# Mutating an antibody Fv against a fructose phosphotransferase

The target was protein-N(pi)-phosphohistidine--D-fructose phosphotransferase from Enterobacterales.

Target sequence: MDFNIVAVTACVSGVAHTYMAAERLEKVGHHEKWHLKVETQGALGVENRITAEDIARAEVVLLVTDIEIDDPHRFRGLRTIKTSIKSFLLQPQQIVEAVKSIMKKPVVYVELP

Starting Fv, numbered sequentially along each chain: VH: QVQLQHSGGGLEQPGGSLRISCAASGFTSSDYWISWVRQAPGKGLQWVSTINQRGGTTHYADSVRGRFTVSRDTSKNMVYLQMNSLRVEDTALYYCVKYEGNDAFWGQGTLVTVSS VL: DIQMTQSPATLSVSPGETVTLSCRASQSVLFWLAWYRHKAGQAPMILVSGGNRLQSGAPARFSGSGYGTEFTLTITSLQSEDFAVYYCLQDYSDLFTFGQGTKVEVK

The predicted pose of the binder on its target:
């Protein structure tokens, strides 16, 4: 399925892990044929910021983060999957499976182990 | 505060029919599901059926499929369980459960007794 | 279709102890697993959803973990209100199933 997905990556230092996770998300989304936009909140500030228009089209938000993100309340009302950057990089297929399963549910927030 | 009010329980004979209902009150979004869950005397919890927020998608446990029908009236915030071809093993306390966001809100239950 | 098997069936313990309850699914349910506490005469109370999310009304002494087919609920420093029956529920499939329950009783 061609899901419309927005994602945010952020880590404590705001350096390598933020951008590694974003790069890996882009590869996963390409393989899965997602319509994916990835915002990074790193040392260079917020890049590729998710807009209200992006949120209106989105079906799921992916939070691949180790810290609280900037402006998290903009995602209220969206299905949300949160995971740590470490967990995502080690087992990226977990988020793929979670996306498929959450599409069958009402709006909920879940956190992968 | 969410409240779920049950009605319609009682005694019926095997082969009979009964409709039970659940009314939701309090502030709620339109994006919620309702399940029916039952507990027979001395037994554990058993899921019975689920209906989504729009009422277009329903699911039933195998033990009740074809005999029970779940429905809703969104204008009145009501959910109904029509129970036909009742069996003795349908005797149970029936709960409605509202799933909204990550929350699950339970009613007090209504007793359905099926005996000859 | 997805069977949920809880162990142990009964656990006899003293207040203040730490206990771990287990739930096994017959096939993967990912993280779609909830834990309930059910005290006699009351409606069931949800403790954990999504495998590991402590519910806002649940005491902090409860924690859930697991993924796939194996799940646990841990109760640290067991209180008097924790002597009850505990159920796991999978809501991964369209056909939800409860485990058969674990009774936690005072020793």
């Amino acid at each position: 399925m061609d899901f419309n997905i927005v994602a945010v990556t952020a880590c404590v230092s705001g350096v390598a892990h933020t951008y590694m996770a974003a790069e890996r998300l882009e590869k996963v989304g390409h393989h899965e044929k997602w319509h994916l936009k990835v915002e990074t909140q790193g040392a260079l500030g917020v890049e590729n910021r998710i807009t209200a228009e992006d949120i209106a089209r989105a079906e799921v938000v992916l939070l691949v983060t180790d810290i609280e993100i900037d402006d998290p309340h903009r995602f209220r009302g969206l299905r949300t999957i949160k995971t740590s950057i470490k967990s995502f990089l080690l087992q990226p297929q977990q988020i793929v499976e979670a996306v498929k399963s959450i599409m069958k549910k009402p709006v909920v927030y879940v956190e992968l182990p | 505060q969410v409240q779920l009010q049950h009605s319609g329980g009682g005694l019926e004979q095997p082969g009979g029919s009964l409709r039970i209902s659940c009314a939701a009150s309090g502030f709620t979004s339109s994006d919620y599901w309702i399940s029916w869950v039952r507990q027979a005397p001395g037994k554990g919890l058993q899921w019975v059926s689920t209906i989504n927020q729009r009422g277009g998608t329903t699911h039933y446990a195998d033990s009740v499929r074809g005999r029970f029908t779940v429905s809703r009236d969104t204008s009145k915030n009501m959910v109904y369980l029509q129970m036909n071809s009742l069996r003795v093993e349908d005797t149970a306390l029936y709960y409605c459960v509202k799933y909204e966001g990550n929350d699950a809100f339970w009613g007090q239950g209504t007793l359905v007794t099926v005996s000859s | 279709d997805i069977q949920m098997t809880q162990s142990p069936a009964t656990l006899s313990v003293s207040p203040g102890e730490t206990v771990t309850l287990s739930c096994r699914a017959s096939q993967s349910v990912l993280f779609w697993l909830a834990w309930y506490r059910h005290k006699a005469g009351q409606a069931p109370m949800i403790l954990v959803s999504g495998g590991n999310r402590l519910q806002s009304g649940a005491p902090a002494r409860f924690s859930g973990s697991g993924y796939g087919t194996e799940f646990t609920l841990t109760i640290t420093s067991l209180q008097s209100e924790d002597f009850a029956v505990y159920y796991c529920l999978q809501d991964y499939s369209d056909l939800f199933t409860f485990g058969q329950g674990t009774k936690v009783e005072v020793k």

All structures here were modelled, and the binding outcomes drawn from them are predictions, not measurements.

## Step 1

Heavy-chain D31L+W33M was combined with light-chain N52H+Y92D. D31 had hydrogen-bonded to the backbone of target V107, W33 had covered target K104 to P106, N52 had bonded to the backbone of target E111, and Y92 had rested on target S101. The set was predicted to be severely damaging. No reliable binding mode emerged, and with four contacts disturbed together, no single mutation could be blamed.

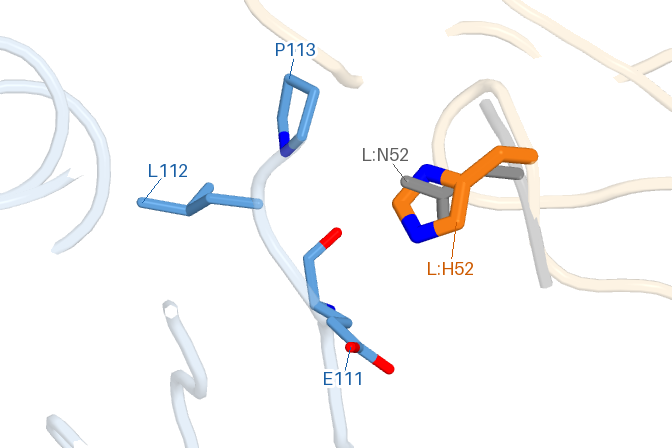
Light-chain N52H near target E111, L112 and P113, with the old side chain gray, the new one orange and target residues blue. These views use one predicted model apiece and draw its polar contacts as dashes; some don't hold up in repeat predictions, and the text doesn't count them.

## Step 2

Heavy-chain W33Y replaced the CDR-H1 indole lying across target K104, K105 and P106. It outperformed the starting design in silico and became the incumbent. The tyrosine kept only the P106 contact, suggesting that a smaller ring suited the proline and that the lysine contacts were dispensable here.

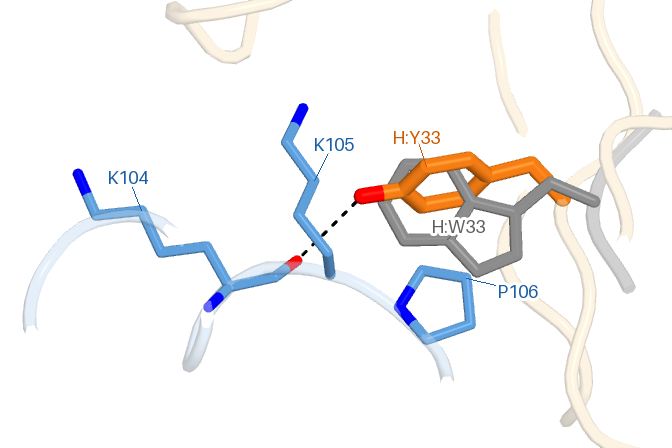
Heavy-chain W33Y with target K104, K105 and P106.

## Step 3

Light-chain F31V+R53I changed a CDR-L1 ring touching target A98, V110 and L112, and a CDR-L2 arginine that only grazed target Y109. The pair was predicted to be beneficial and was carried forward. V31 gave up A98 but held the other two contacts, while I53 settled against target Y109 and V110. Compact, branched hydrophobes probably suited this nonpolar stretch of strand, though neither mutation was tested alone.

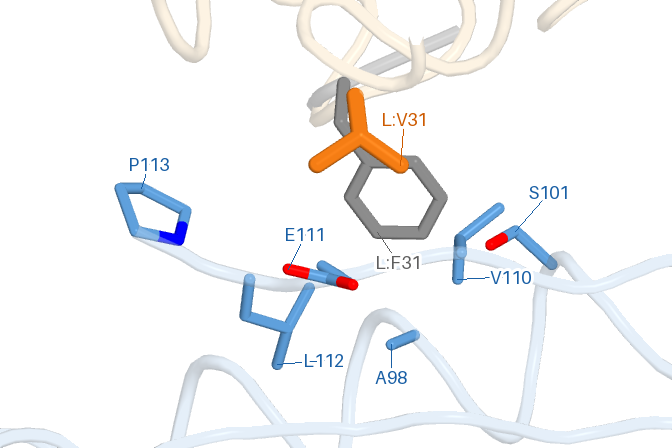
Light-chain F31V with target A98, V110, L112 and their neighbours.

## Step 4

Heavy-chain S29Y enlarged a CDR-H1 residue with no lasting target contact. The change was predicted to be neutral, and the incumbent stayed. The ring merely brushed target V107, presumably burying too little surface to matter.

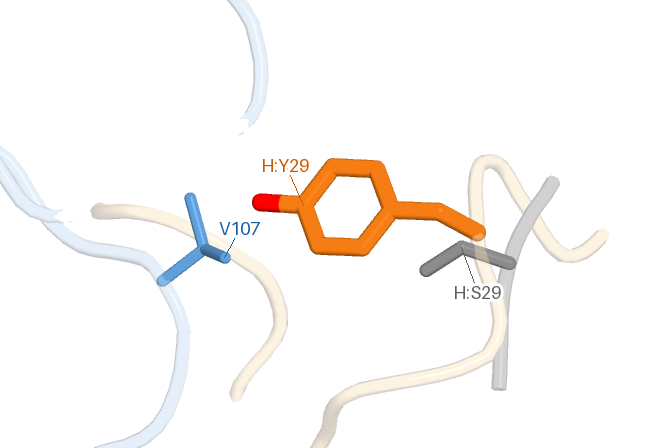
Heavy-chain S29Y beside target V107.

## Step 5

Heavy-chain R54K altered a CDR-H2 arginine close to the similarly charged target R79. It was predicted to be tolerated, without gain, and was not kept. The lysine made no persistent contact, so any repulsion it relieved was probably minor.

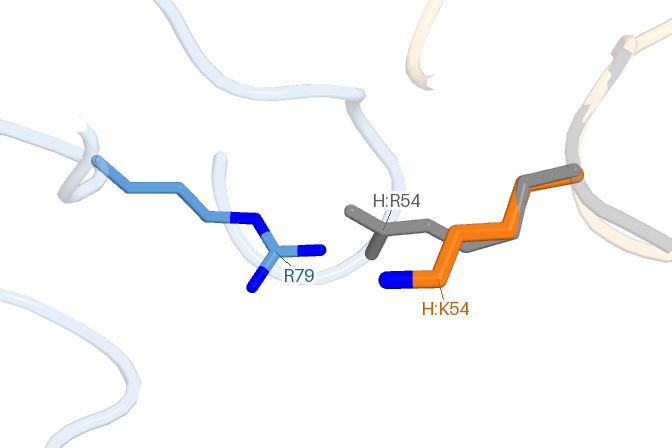
Heavy-chain R54K near target R79.

## Step 6

Light-chain N52S+I53K+Q55A+D91Y altered CDR-L2 and CDR-L3. N52 had bonded to the backbone of target E111, I53 had lain against target Y109 and V110, and Q55 had been free of steady contacts. D91 had held target K105 through a salt bridge and its own backbone.

The combination was predicted to destabilize the complex greatly. S52 lost the hydrogen bond, K53 kept only Y109, and A55 remained uninvolved. Y91 retained the backbone bond without the salt bridge, and light-chain Y92 added a backbone bond to the same lysine. A charge beside the nonpolar strand may have been costly, but the losses could not be separated.

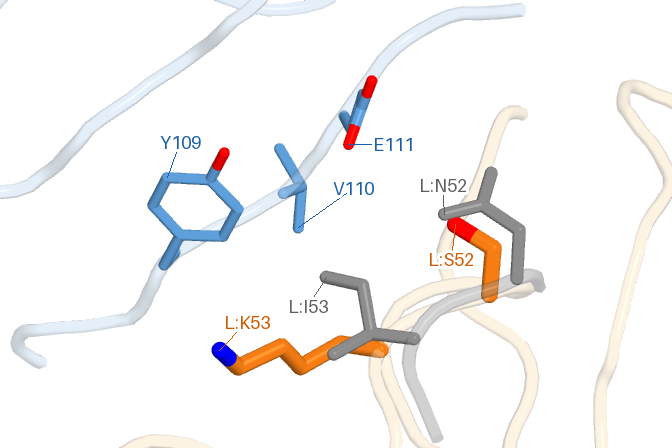
Light-chain N52S+I53K with target Y109, V110 and E111.

## Step 7

Heavy-chain D31H+G101A accompanied light-chain I53F+Y92T. D31 had gripped target P106 and V107, G101 had skimmed target V107 and V108, I53 had covered target Y109 and V110, and Y92 had met target S101. The variant badly underperformed the incumbent in silico. Its placement was too uncertain to interpret, although, as in step 1, both D31 and Y92 had been replaced.

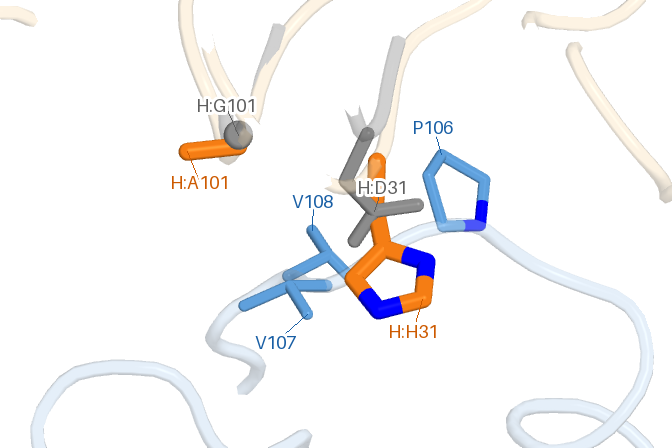
Heavy-chain D31H+G101A with target P106, V107 and V108.

## Step 8

Heavy-chain G101K added a long, charged side chain where CDR-H3 lightly touched target V107 and V108. The predicted effect was neutral, leaving the incumbent in place. The contacts remained just as faint, suggesting room for a flexible side chain but little for it to engage.

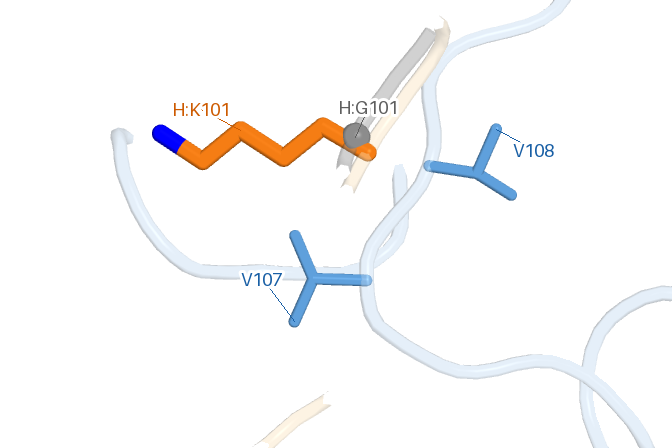
Heavy-chain G101K beside target V107 and V108.

## Step 9

Heavy-chain D31Y+G101S came with light-chain L30N+Y92T. D31 and G101 had faced the target loop around V107, while L30 and Y92 had leaned on target helix residues E97 and S101. The result was expected to be a far weaker binder, and it found no dependable pose. Since position 101 had accepted lysine, the other three mutations were likelier causes.

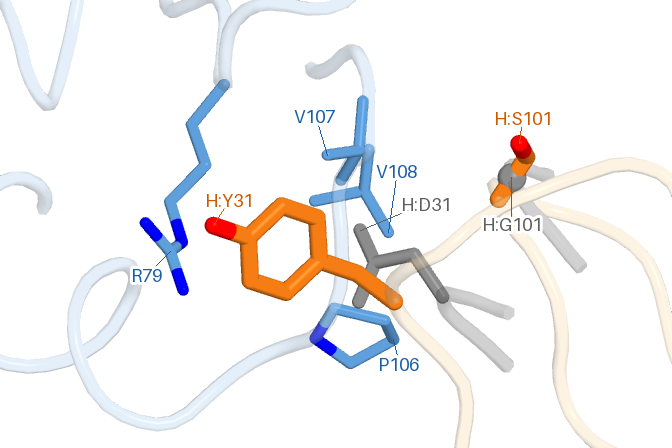
Heavy-chain D31Y+G101S with target R79, P106, V107 and V108.

## Step 10

Heavy-chain D31W+N102F and light-chain L30Y+D91Y introduced four aromatics. D31 and N102 had bonded to the backbone at target V107 and Y109, L30 had touched target E97, and D91 had paired with target K105. The set was predicted to be highly deleterious, with no trustworthy pose. Neither new heavy-chain ring could readily reproduce those polar backbone contacts, which offered one plausible explanation.

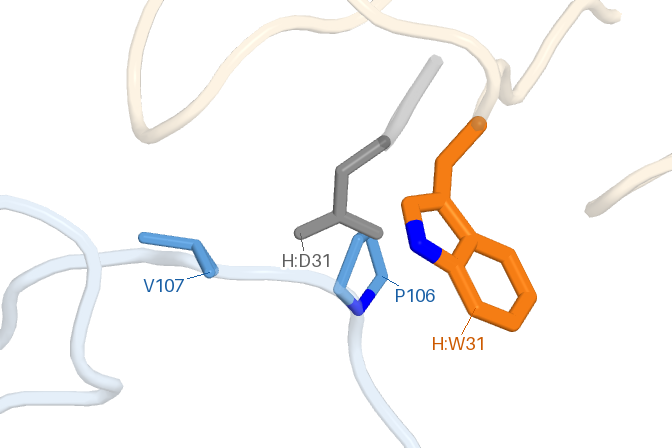
Heavy-chain D31W, overlaid on the earlier design's pose, with target P106 and V107.

## Step 11

Heavy-chain Y33F+R54H+G101Y was joined by light-chain G50L. Y33 had rested on target P106, R54 had sat near target R79, and G101 and G50 had grazed target V107/V108 and E111, respectively. Together they were predicted to be strongly damaging.

F33 kept P106 and H54 made no stable contact, while Y101 reached target V107 and L50 reached target V110. Light-chain L30 and W32 gained target A98, and light-chain Y67 bonded to target Q94. However, heavy-chain N102 lost target Y109, hydrogen bond included, and light-chain V31 lost V110. Bulk at the two glycines may have displaced more valuable contacts.

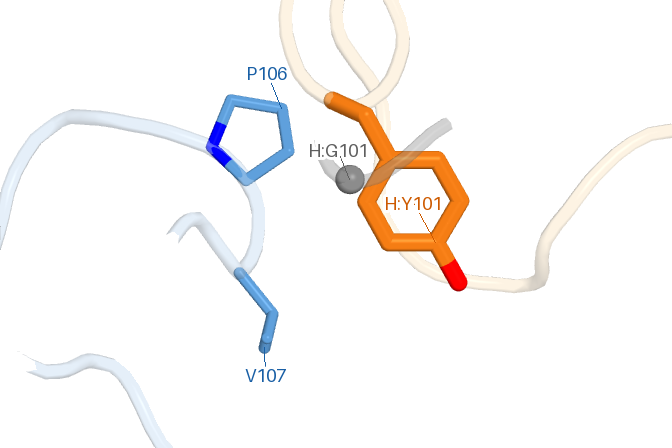
Heavy-chain G101Y with target P106 and V107.

## Step 12

Light-chain L30D replaced the CDR-L1 leucine lying against target E97. This one mutation was predicted to destabilize the complex sharply. The pose shifted, leaving the aspartate in only glancing contact with target E97 and S101. It probably both forfeited packing and repelled the glutamate.

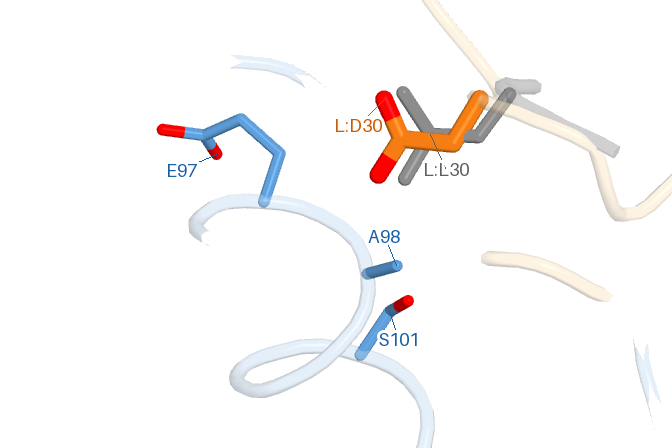
Light-chain L30D with target E97, A98 and S101.

## Step 13

Heavy-chain D31W was paired with light-chain V31I, changing residues that had contacted target P106/V107 and V110/L112, respectively. The pair was expected to bind much more weakly and gave no convincing pose. Light-chain position 31 had already accommodated phenylalanine, so the modest step to isoleucine seemed less suspect than losing the aspartate and its hydrogen bond.

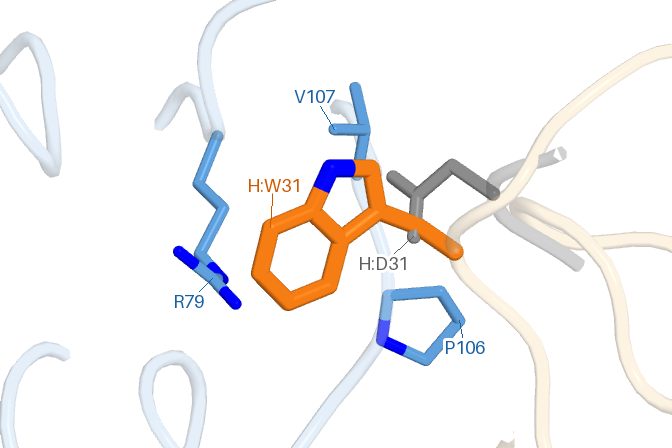
Heavy-chain D31W with target R79, P106 and V107.

## Step 14

Heavy-chain Y99S was combined with light-chain N52S+Q55A+D91Y. Y99 and Q55 had lacked steady target contacts, N52 had bonded to the backbone of target E111, and D91 had formed both bonds to target K105. The set was predicted to be advantageous and became the incumbent.

S99 and A55 made no lasting contacts, S52 only brushed E111, and Y91 kept just the backbone bond. Light-chain I53 exchanged target V110 for E111. These contacts did not explain the gain, but the salt bridge and N52 hydrogen bond were evidently expendable. Step 6 had shared all three light-chain mutations, so the difference lay in retaining I53, adding Y99S, or both.

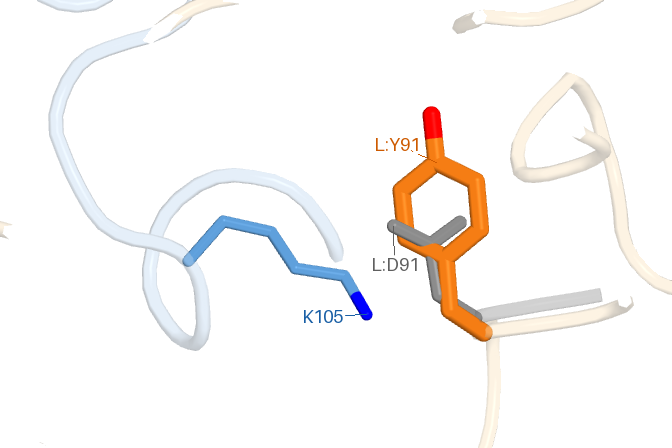
Light-chain D91Y beside target K105.

## Step 15

Light-chain G50F placed a ring where a CDR-L2 glycine just touched target V110. It was predicted to be severely deleterious, and the Fv no longer docked convincingly. There was probably too little space against the strand, consistent with the leucine-containing variant of step 11.

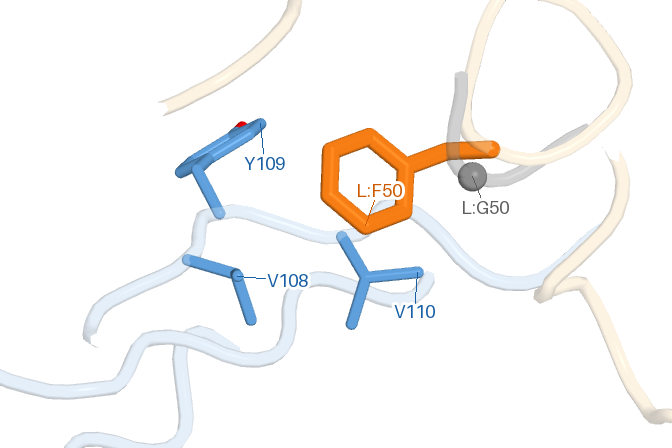
Light-chain G50F with target V108, Y109 and V110.

## Step 16

Light-chain W32Q replaced the CDR-L1 tryptophan that hydrogen-bonded to target S101 and also contacted target I102, K105, V108 and V110. The variant underperformed drastically in silico, with no credible pose. Glutamine could still donate a hydrogen bond, but presumably could not fill the space between helix and strand.

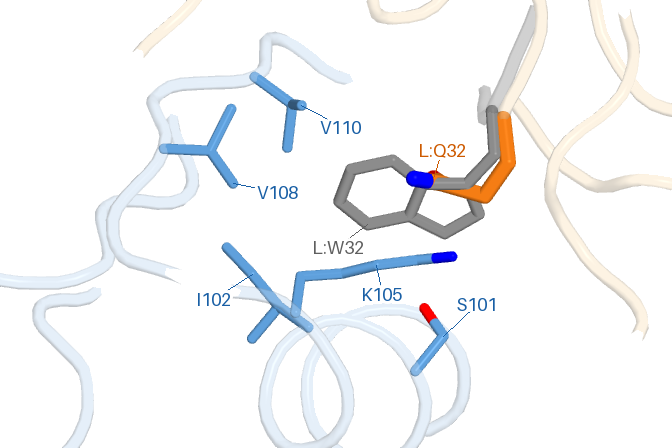
Light-chain W32Q, overlaid on the earlier design's pose, with target S101, I102, K105, V108 and V110.

## The final design and what the predictions favored

The best design came from step 14 and carried heavy-chain W33Y+Y99S and light-chain F31V+N52S+R53I+Q55A+D91Y. Its interface was confidently modelled, and it was expected to be a far stronger binder than the starting Fv.

Final sequence: VH: QVQLQHSGGGLEQPGGSLRISCAASGFTSSDYYISWVRQAPGKGLQWVSTINQRGGTTHYADSVRGRFTVSRDTSKNMVYLQMNSLRVEDTALYYCVKSEGNDAFWGQGTLVTVSS VL: DIQMTQSPATLSVSPGETVTLSCRASQSVLVWLAWYRHKAGQAPMILVSGGSILASGAPARFSGSGYGTEFTLTITSLQSEDFAVYYCLQYYSDLFTFGQGTKVEVK

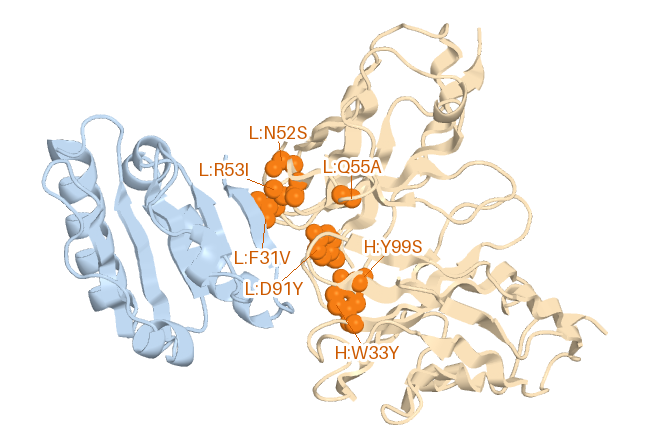
The final complex, with the target pale blue, the binder pale orange and side chains that differ from the start as orange spheres.

The predictions favored light-chain W32 wedged between the target's helix and strand, with leucine at light-chain 30 against target E97. Branched hydrophobes at light-chain 31 and 53 suited the strand around target Y109 and V110. Light-chain Y67 covered target Q94 and P113, while the backbones of light-chain Y91 and Y92 held target K105 without a salt bridge.

On the heavy chain, they favored tyrosine over tryptophan at 33 against target P106, and short polar residues, D31 and N102, bonding to the target backbone. Every variant replacing heavy-chain D31 or light-chain Y92 fared far worse, although neither was changed alone. The clearest things to avoid were an acid facing target E97, bulk at light-chain G50, and loss of the light-chain W32 indole.